User: The target is the enamine deaminase RidA: MAAKITRTNPATVRAPTGYTHGVTIEGAERRVIISGQVGITPDGTIPETGEAQIAQALANLKAVLDAHGLTTGNVVKTTVFLTDRALLGAYRTARAAMFSGEVPASTLLFVAGLADPRFVVEVEAEAVA
The starting binder is a nanobody: QVQLAESGGGLVQAGGSLRLSCAASGRSSNVIPDGWFRQAPGKERDFVAGISLMDGVAYYADSVKGRFTITRDNYKNTLYLQMDSLKPEDTAVYYCKGAVINRRKGSWRTVWGQGTLVTVSS

Co-folded model of the target and the binder:
């Protein structure tokens, strides 16, 4: 039995772009909490550009979803950490490509650094089914 | 009720330019156009360009970066896509996307235009 997911964007708050203000989850059989994914390949390579790290972090998120038999439509929350304001546009582009139609609730922050100073992006997520 | 209407499509030679417009019909305070997508024959709809409603900053797909420019005229409530250095690969139906207030439900909903065809010949 699939979870009932209701997405609510009240008109009393500014219209969101690429995310949902509130996501209600009812009757979920599974709740998958996904550790923050950084821009590192399975063999330990860190891509040279911030755009490539963002792509890799989202690919890693997708891979965790796949391992659980889930899709991006099951994602109800993301928390995004960037180390450089110049990467905001690149992240928004990658998000728009990944989350079409059914978009999660989201928090995006700029932080002083991540666990390795070479990382420029980390994305944690929660999905339900 | 509220619709987005794209215009400015057509046939153009490679290397040429087109400017697409997306205007809202109905009550102007109810709709906010914010992005462009495209769908080439036999392919899924792809993101092209957007403007964040939070900070007004534009962002672009890698395939169009440096060639396309999205702008928004808040006074006219109109979204534009300036497409320069067009390539045959840009051939697609271009769709405008926006947010509209449903006052009866008190919520924002996504609205799409009907699309405008851009054909780039070699």
């Amino acid at each position: 039995m699939a979870a009932k997911i209701t997405r609510t964007n009240p008109a009393t708050v500014r219209a969101p772009t690429g995310y949902t203000h509130g996501v209600t989850i009812e009757g979920a059989e599974r709740r998958v909490i996904i550790s923050g994914q950084v821009g590192i390949t399975p063999d330990g390579t860190i891509p040279e550009t911030g755009e490539a790290q963002i792509a890799q972090a989202l690919a890693n998120l997708k891979a965790v979803l796949d391992a659980h038999g889930l899709t991006t439509g099951n994602v109800v929350k993301t928390t995004v950490f960037l180390t450089d304001r110049a990467l905001l546009g690149a992240y928004r582009t990658a998000r728009a490509a990944m989350f079409s139609g059914e978009v999660p609730a989201s928090t995006l922050l700029f932080v002083a650094g991540l666990a390795d100073p070479r990382f420029v992006v980390e994305v944690e997520a929660e999905a339900v089914a | 009720q509220v619709q987005l209407a794209e215009s400015g499509g057509g046939l153009v030679q490679a290397g040429g330019s087109l400017r697409l417009s997306c205007a809202a019909s109905g009550r102007s305070s109810n709709v906010i156009p914010d992005g462009w997508f495209r769908q080439a024959p036999g392919k899924e709809r792809d993101f092209v360009a957007g403007i964040s409603l939070m900070d007004g900053v534009a962002y672009y797909a890698d395939s169009v970066k440096g060639r396309f420019t999205i702008t928004r005229d808040n006074y006219k409530n109109t979204l534009y896509l300036q497409m320069d250095s067009l390539k045959p690969e840009d051939t697609a139906v271009y769709y405008c996307k926006g947010a509209v207030i449903n006052r009866r439900k008190g919520s924002w909903r996504t609205v799409w235009g009907q699309g405008t065809l851009v054909t780039v010949s070699s």
How does it sit on the target?

Reply: Every structure and effect described here comes from computational prediction, with nothing measured. Numbering runs sequentially along each chain, without an antibody scheme.

The nanobody spans a helix and a loop of RidA. At the helix, CDR2 surrounds target Arg92: Ser52 hydrogen-bonds to it, Asp55 forms a salt bridge, and Tyr59 lies against it, Gly89 and Thr93. Framework Phe47 rests on target Thr93 and Ala96, and Tyr60 makes a backbone hydrogen bond to Thr93. At the loop, binder Leu53 engages Arg14, Ala15 and Thr17, while Gly106 and Trp108 of CDR3 pair with the backbone of target Ala11 and Asn9.

User: What does Ser52→Asp do in CDR2?

Reply: It gives a better predicted binder. The serine's hydrogen bond to target Arg92 becomes a salt bridge with added packing, and binder Met54 gains contact with target Arg14. A second carboxylate plausibly suits the positively charged arginine. Asp52 is carried forward.

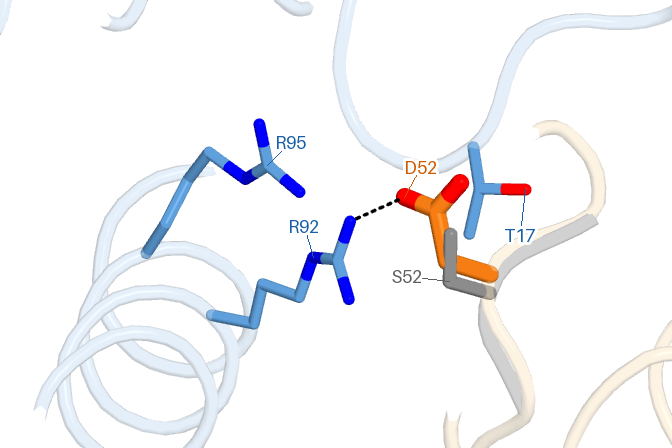
Ser52→Asp beside target Thr17, Arg92 and Arg95, with the old side chain gray, the new one orange and target residues blue. Dashes in these pictures mark polar contacts in a single prediction; the text goes by what most predictions agree on, which may be fewer bonds.

User: And Tyr59→Pro?

Reply: The modelled interface deteriorates sharply, and the mutant has no reliable placement. Proline removes the ring that covers target Gly89 and Arg92, and it also constrains the backbone; either could be responsible. Tyr59 stays.

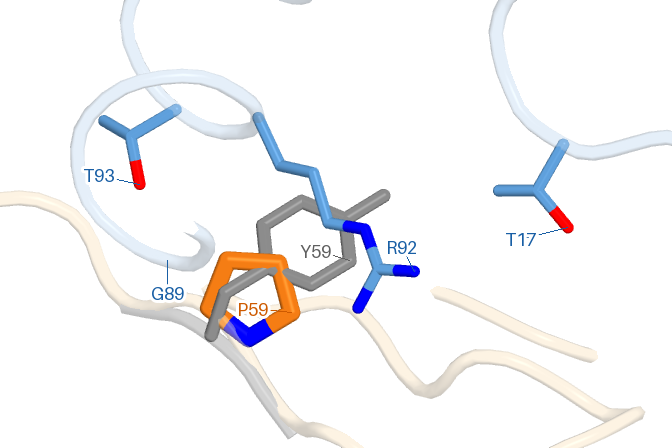
Tyr59→Pro overlaid on the earlier pose, near target Gly89, Arg92 and Thr93.

User: What about Tyr59→Phe/Gly106→Arg?

Reply: This pair is expected to enhance affinity. Phe59 covers target Gly89 and Arg92 as tyrosine does, suggesting that the hydroxyl is dispensable. In CDR3, Arg106 keeps the backbone hydrogen bond to target Ala11. Elsewhere, Asp34 of CDR1 gains a hydrogen bond to target Thr17. Neither edit can be credited alone, and both join the best design so far.

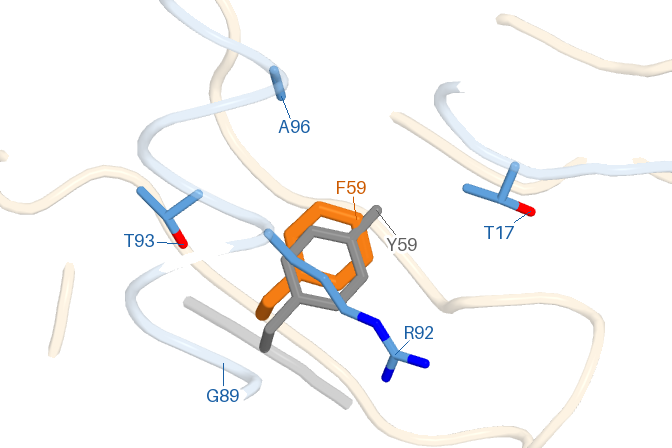
Tyr59→Phe with target Gly89, Arg92, Thr93 and Ala96.

User: How does Asp55→Tyr fare?

Reply: It is a much poorer predicted binder. Asp55 forms a salt bridge with target Arg92, whereas the tyrosine mutant finds no convincing pose. Losing the charge, adding bulk, or both probably explains it. The aspartate is kept.

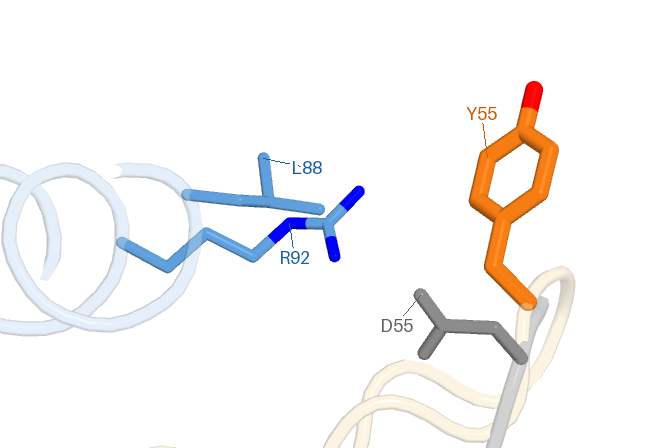
Asp55→Tyr beside target Leu88 and Arg92.

User: Take Asp34→Asn/Phe59→His.

Reply: Predicted affinity falls steeply, and the complex cannot be modelled with confidence. Asparagine removes the charge from the group that bonds to target Thr17, while histidine puts a smaller, more polar ring where phenylalanine covers Gly89 and Arg92. Their effects cannot be separated, and neither is kept.

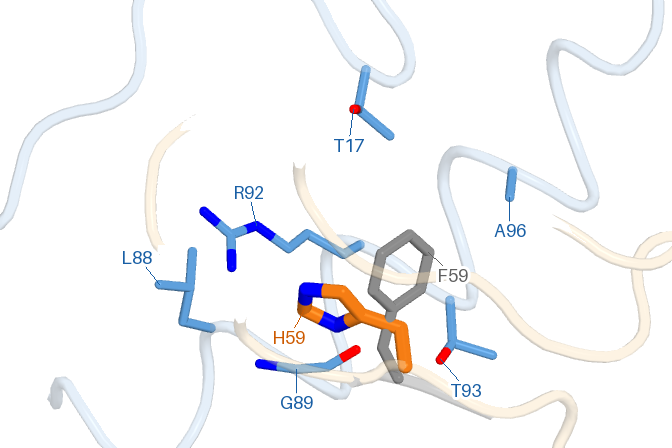
Phe59→His overlaid on the earlier pose, near target Gly89, Arg92 and Thr93.

User: What happens with Phe59→Leu?

Reply: The modelled interface deteriorates greatly. Leucine still touches target Gly89 and Arg92, but the surroundings change. The binder loses Asp34's bond to Thr17, Phe47's contact with Thr93 and Met54's with Arg14. Binder Phe37 now meets target Ser100, and Asp52 meets Thr17. I infer that the flat ring helps seat the nanobody in a way a branched chain cannot. Phe59 remains.

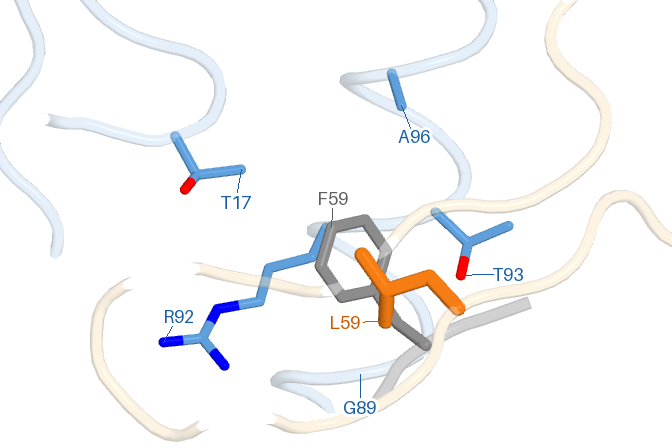
Phe59→Leu with target Thr17, Gly89, Arg92 and Thr93.

User: In CDR3, what about Trp108→Phe?

Reply: This is expected to reduce affinity severely, and no dependable pose emerges. Tryptophan lies against target Asn9, Ala11 and Ala15, pairs backbones with Asn9, and hydrogen-bonds to the backbone of Val13. Phenylalanine is smaller and lacks the indole NH, so it probably sacrifices both coverage and the Val13 bond. Trp108 is retained.

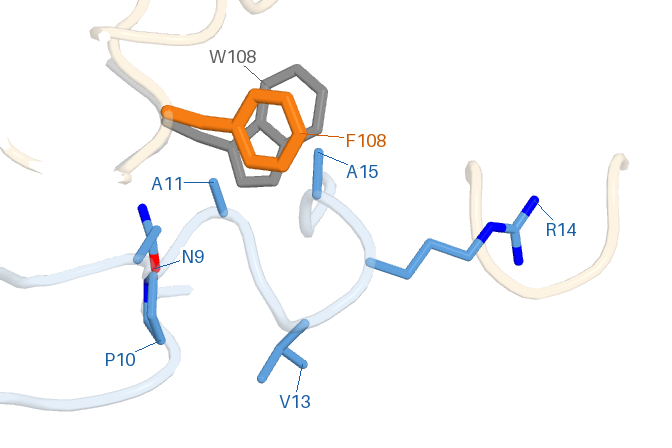
Trp108→Phe among target Asn9, Ala11, Val13 and Ala15.

User: And Asp34→His/Asp55→Leu?

Reply: The mutant is a far poorer predicted binder. His34 touches target Thr17 without the aspartate's hydrogen bond, and Leu55 only grazes Leu88 and Arg92, with no salt bridge. Binder Leu53 gains packing against Thr17. Nonpolar contact seems a poor substitute for the lost polar bonds, though each edit's share is unknown. Both aspartates stay.

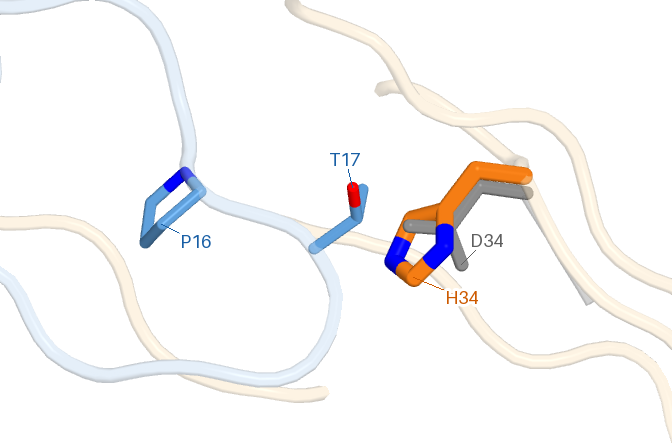
Asp34→His beside target Pro16 and Thr17.

User: What comes of Leu53→Ile/Asp55→Thr?

Reply: The modelled interface deteriorates badly, leaving the placement uncertain. Leu53 makes backbone hydrogen bonds to target Arg14 and Thr17 and rests on Ala15; isoleucine, branching nearer the backbone, might disturb that. Threonine cannot form the salt bridge to Arg92. Since every replacement of Asp55 so far fares poorly, that loss could be enough, but this pair does not isolate it. Both edits are dropped.

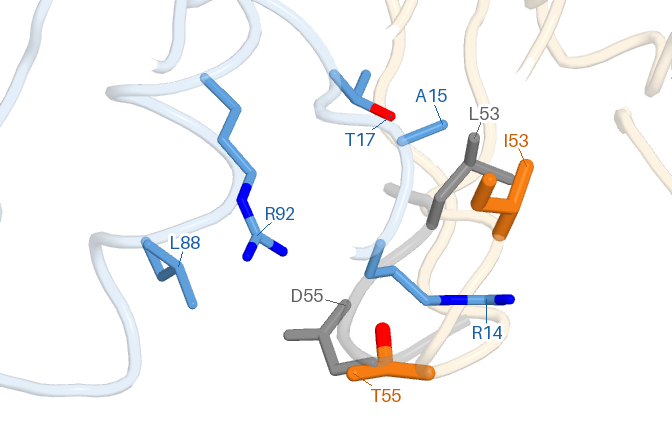
Leu53→Ile/Asp55→Thr overlaid on the earlier pose, near target Arg14, Ala15, Thr17 and Arg92.

User: How about Asp52→Asn?

Reply: A large reduction in affinity is expected, with no trustworthy pose. Asparagine has nearly the shape of aspartate but cannot form a salt bridge with target Arg92, which suggests that charge matters in this design. Asp52 stays.

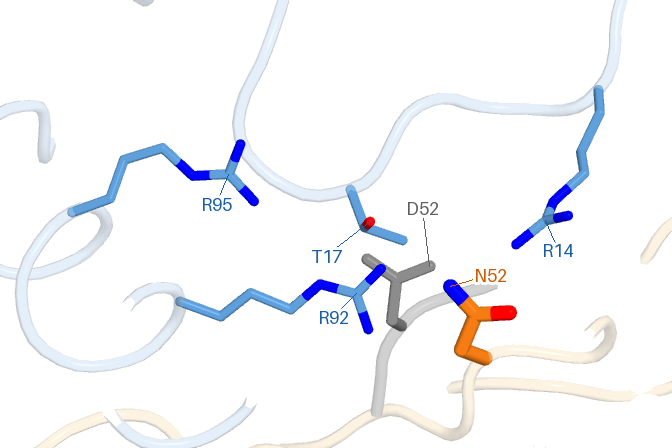
Asp52→Asn with target Arg14, Thr17, Arg92 and Arg95.

User: And Asp52→Ser?

Reply: It is a much poorer predicted binder, again without a settled placement. The salt bridge to target Arg92 is given up, yet the starting design docks with this same serine, so the contacts do not fully explain so large a drop. The cost apparently depends on the rest of the sequence. Asp52 is kept.

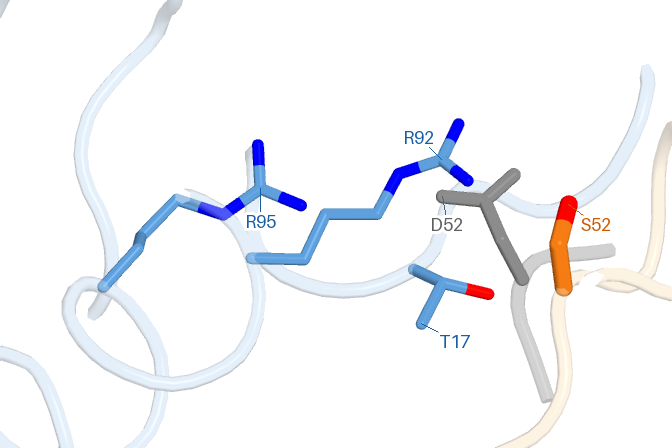
Asp52→Ser overlaid on the earlier pose, near target Thr17, Arg92 and Arg95.

User: What does Leu53→Asn do?

Reply: The modelled interface improves. Asn53 preserves the backbone hydrogen bonds to target Arg14 and Thr17. In place of leucine's packing on Ala15, it hydrogen-bonds to that residue's backbone and adds another bond to Thr17. A small amide seems to suit the loop's exposed polar groups. The gain comes despite binder Arg72 now lying near target Arg14, a potentially repulsive pairing. Asn53 enters the best design so far.

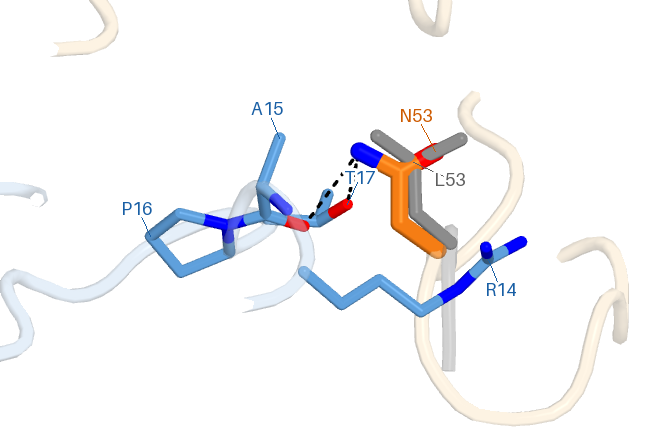
Leu53→Asn beside target Arg14, Ala15, Pro16 and Thr17.

User: What about Asp52→Ser/Phe59→Gly?

Reply: Together they are expected to reduce affinity drastically, and the pose becomes unreliable. Serine gives up a salt bridge to target Arg92, while glycine removes the whole ring covering Gly89, Arg92 and Thr93. The result fits the other losses of that ring, but cannot be assigned to one edit. Neither is carried forward.

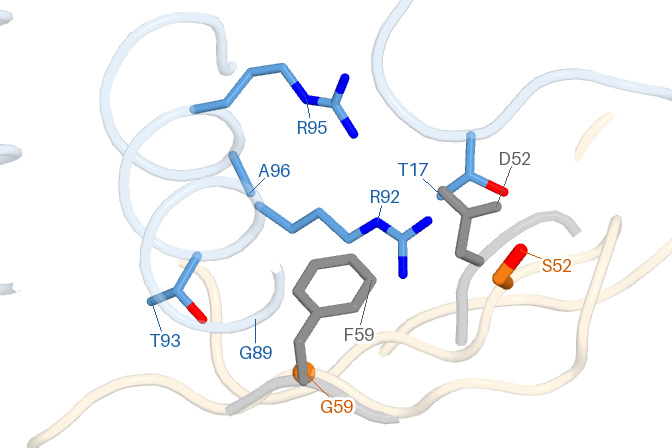
Asp52→Ser/Phe59→Gly overlaid on the earlier pose, near target Gly89, Arg92 and Thr93.

User: And Ser107→Thr in CDR3?

Reply: Predicted affinity is essentially unchanged. Serine only brushes target Asn9, Pro10 and Ala11, and threonine's extra methyl brings packing against Asn9 without evident benefit. This position appears peripheral, and Ser107 stays.

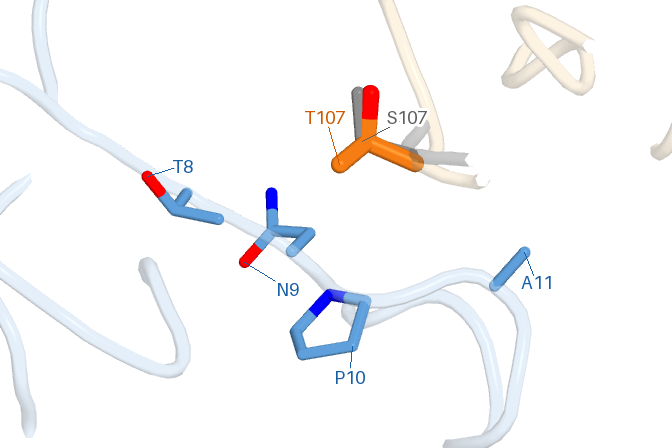
Ser107→Thr with target Asn9, Pro10 and Ala11.

User: How does Phe59→Met fare?

Reply: The modelled interface deteriorates substantially. Methionine keeps contact with target Arg92 but loses Gly89 and Thr93, and binder Asp34 loses its bond to Thr17. As with leucine, hydrophobicity alone seems insufficient: a flexible chain does not reproduce the ring's broad face. Phe59 is retained.

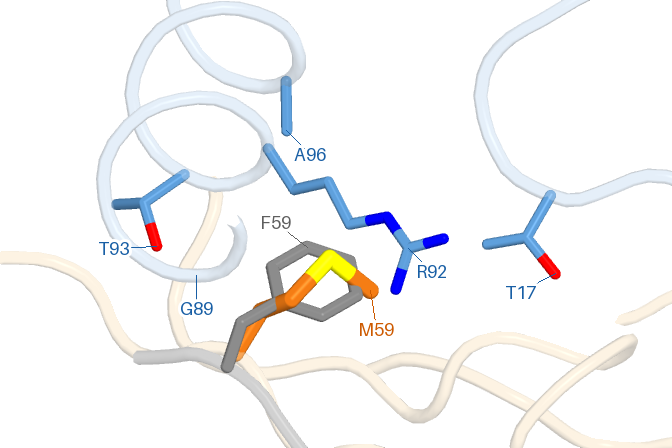
Phe59→Met with target Thr17, Gly89, Arg92 and Thr93.

User: What about Ile32→Met/Asp52→Ser?

Reply: This mutant is about as good a predicted binder as the best design so far. In CDR1, Ile32 just reaches target Ala15, and methionine only skims Arg14 and Ala15. Ser52 hydrogen-bonds to target Arg92 in place of the salt bridge, and binder Met54 loses contact with Arg14.

So Asp52 is not indispensable. This mutant differs from the earlier lone Asp52→Ser mutant by Asn53 and Met32, and either might cushion the loss. With no gain, neither edit is adopted.

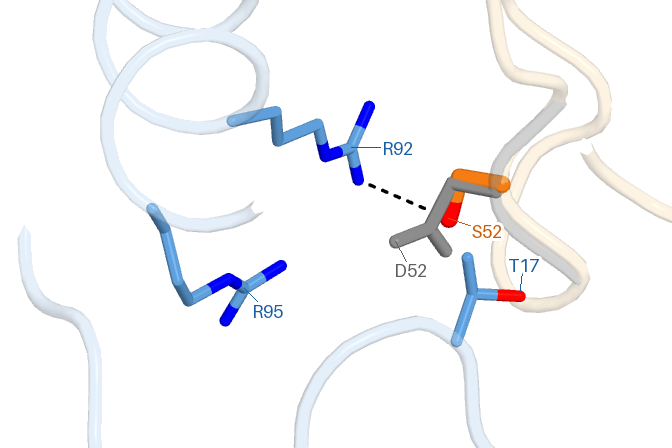
Asp52→Ser beside target Thr17, Arg92 and Arg95.

User: Which design is best overall?

Reply: The one carrying Ser52→Asp/Leu53→Asn/Tyr59→Phe/Gly106→Arg. It is a far better predicted binder than the start, with a confidently modelled interface.

Its sequence is: QVQLAESGGGLVQAGGSLRLSCAASGRSSNVIPDGWFRQAPGKERDFVAGIDNMDGVAFYADSVKGRFTITRDNYKNTLYLQMDSLKPEDTAVYYCKGAVINRRKRSWRTVWGQGTLVTVSS

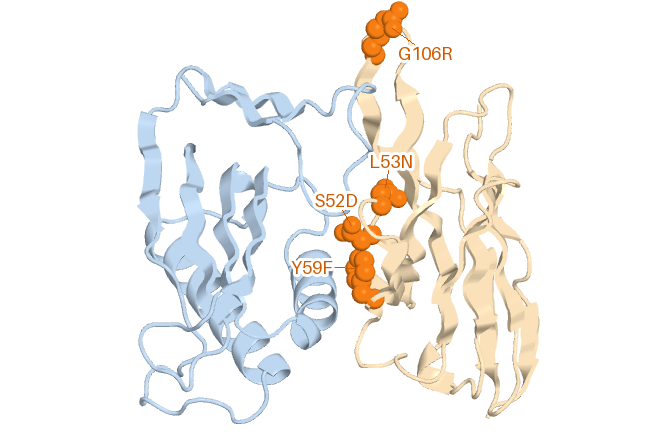
The final complex, with the target pale blue, the binder pale orange and side chains that differ from the start as orange spheres.

User: What does this target want from a binder?

Reply: The predictions favor a grip on both helix and loop. At the helix, they favor acidic side chains facing target Arg92. No tested replacement of binder Asp55 holds up, while Asp52 is preferred but can give way to serine in some sequences. Binder position 59 wants a six-membered aromatic ring, phenylalanine or tyrosine, across target Gly89, Arg92 and Thr93.

At the loop, they favor asparagine at binder position 53, bonding to target Ala15 and Thr17, and tryptophan at 108, covering Asn9, Ala11 and Ala15 while bonding to Val13. Binder Asp34 also bonds to Thr17 and Arg106 pairs with the Ala11 backbone, though neither is tested alone. Positions 32 and 107 appear to tolerate conservative changes.

The predictions argue against removing the charge at binder position 55, replacing the ring at 59 with an aliphatic side chain or proline, and shrinking Trp108.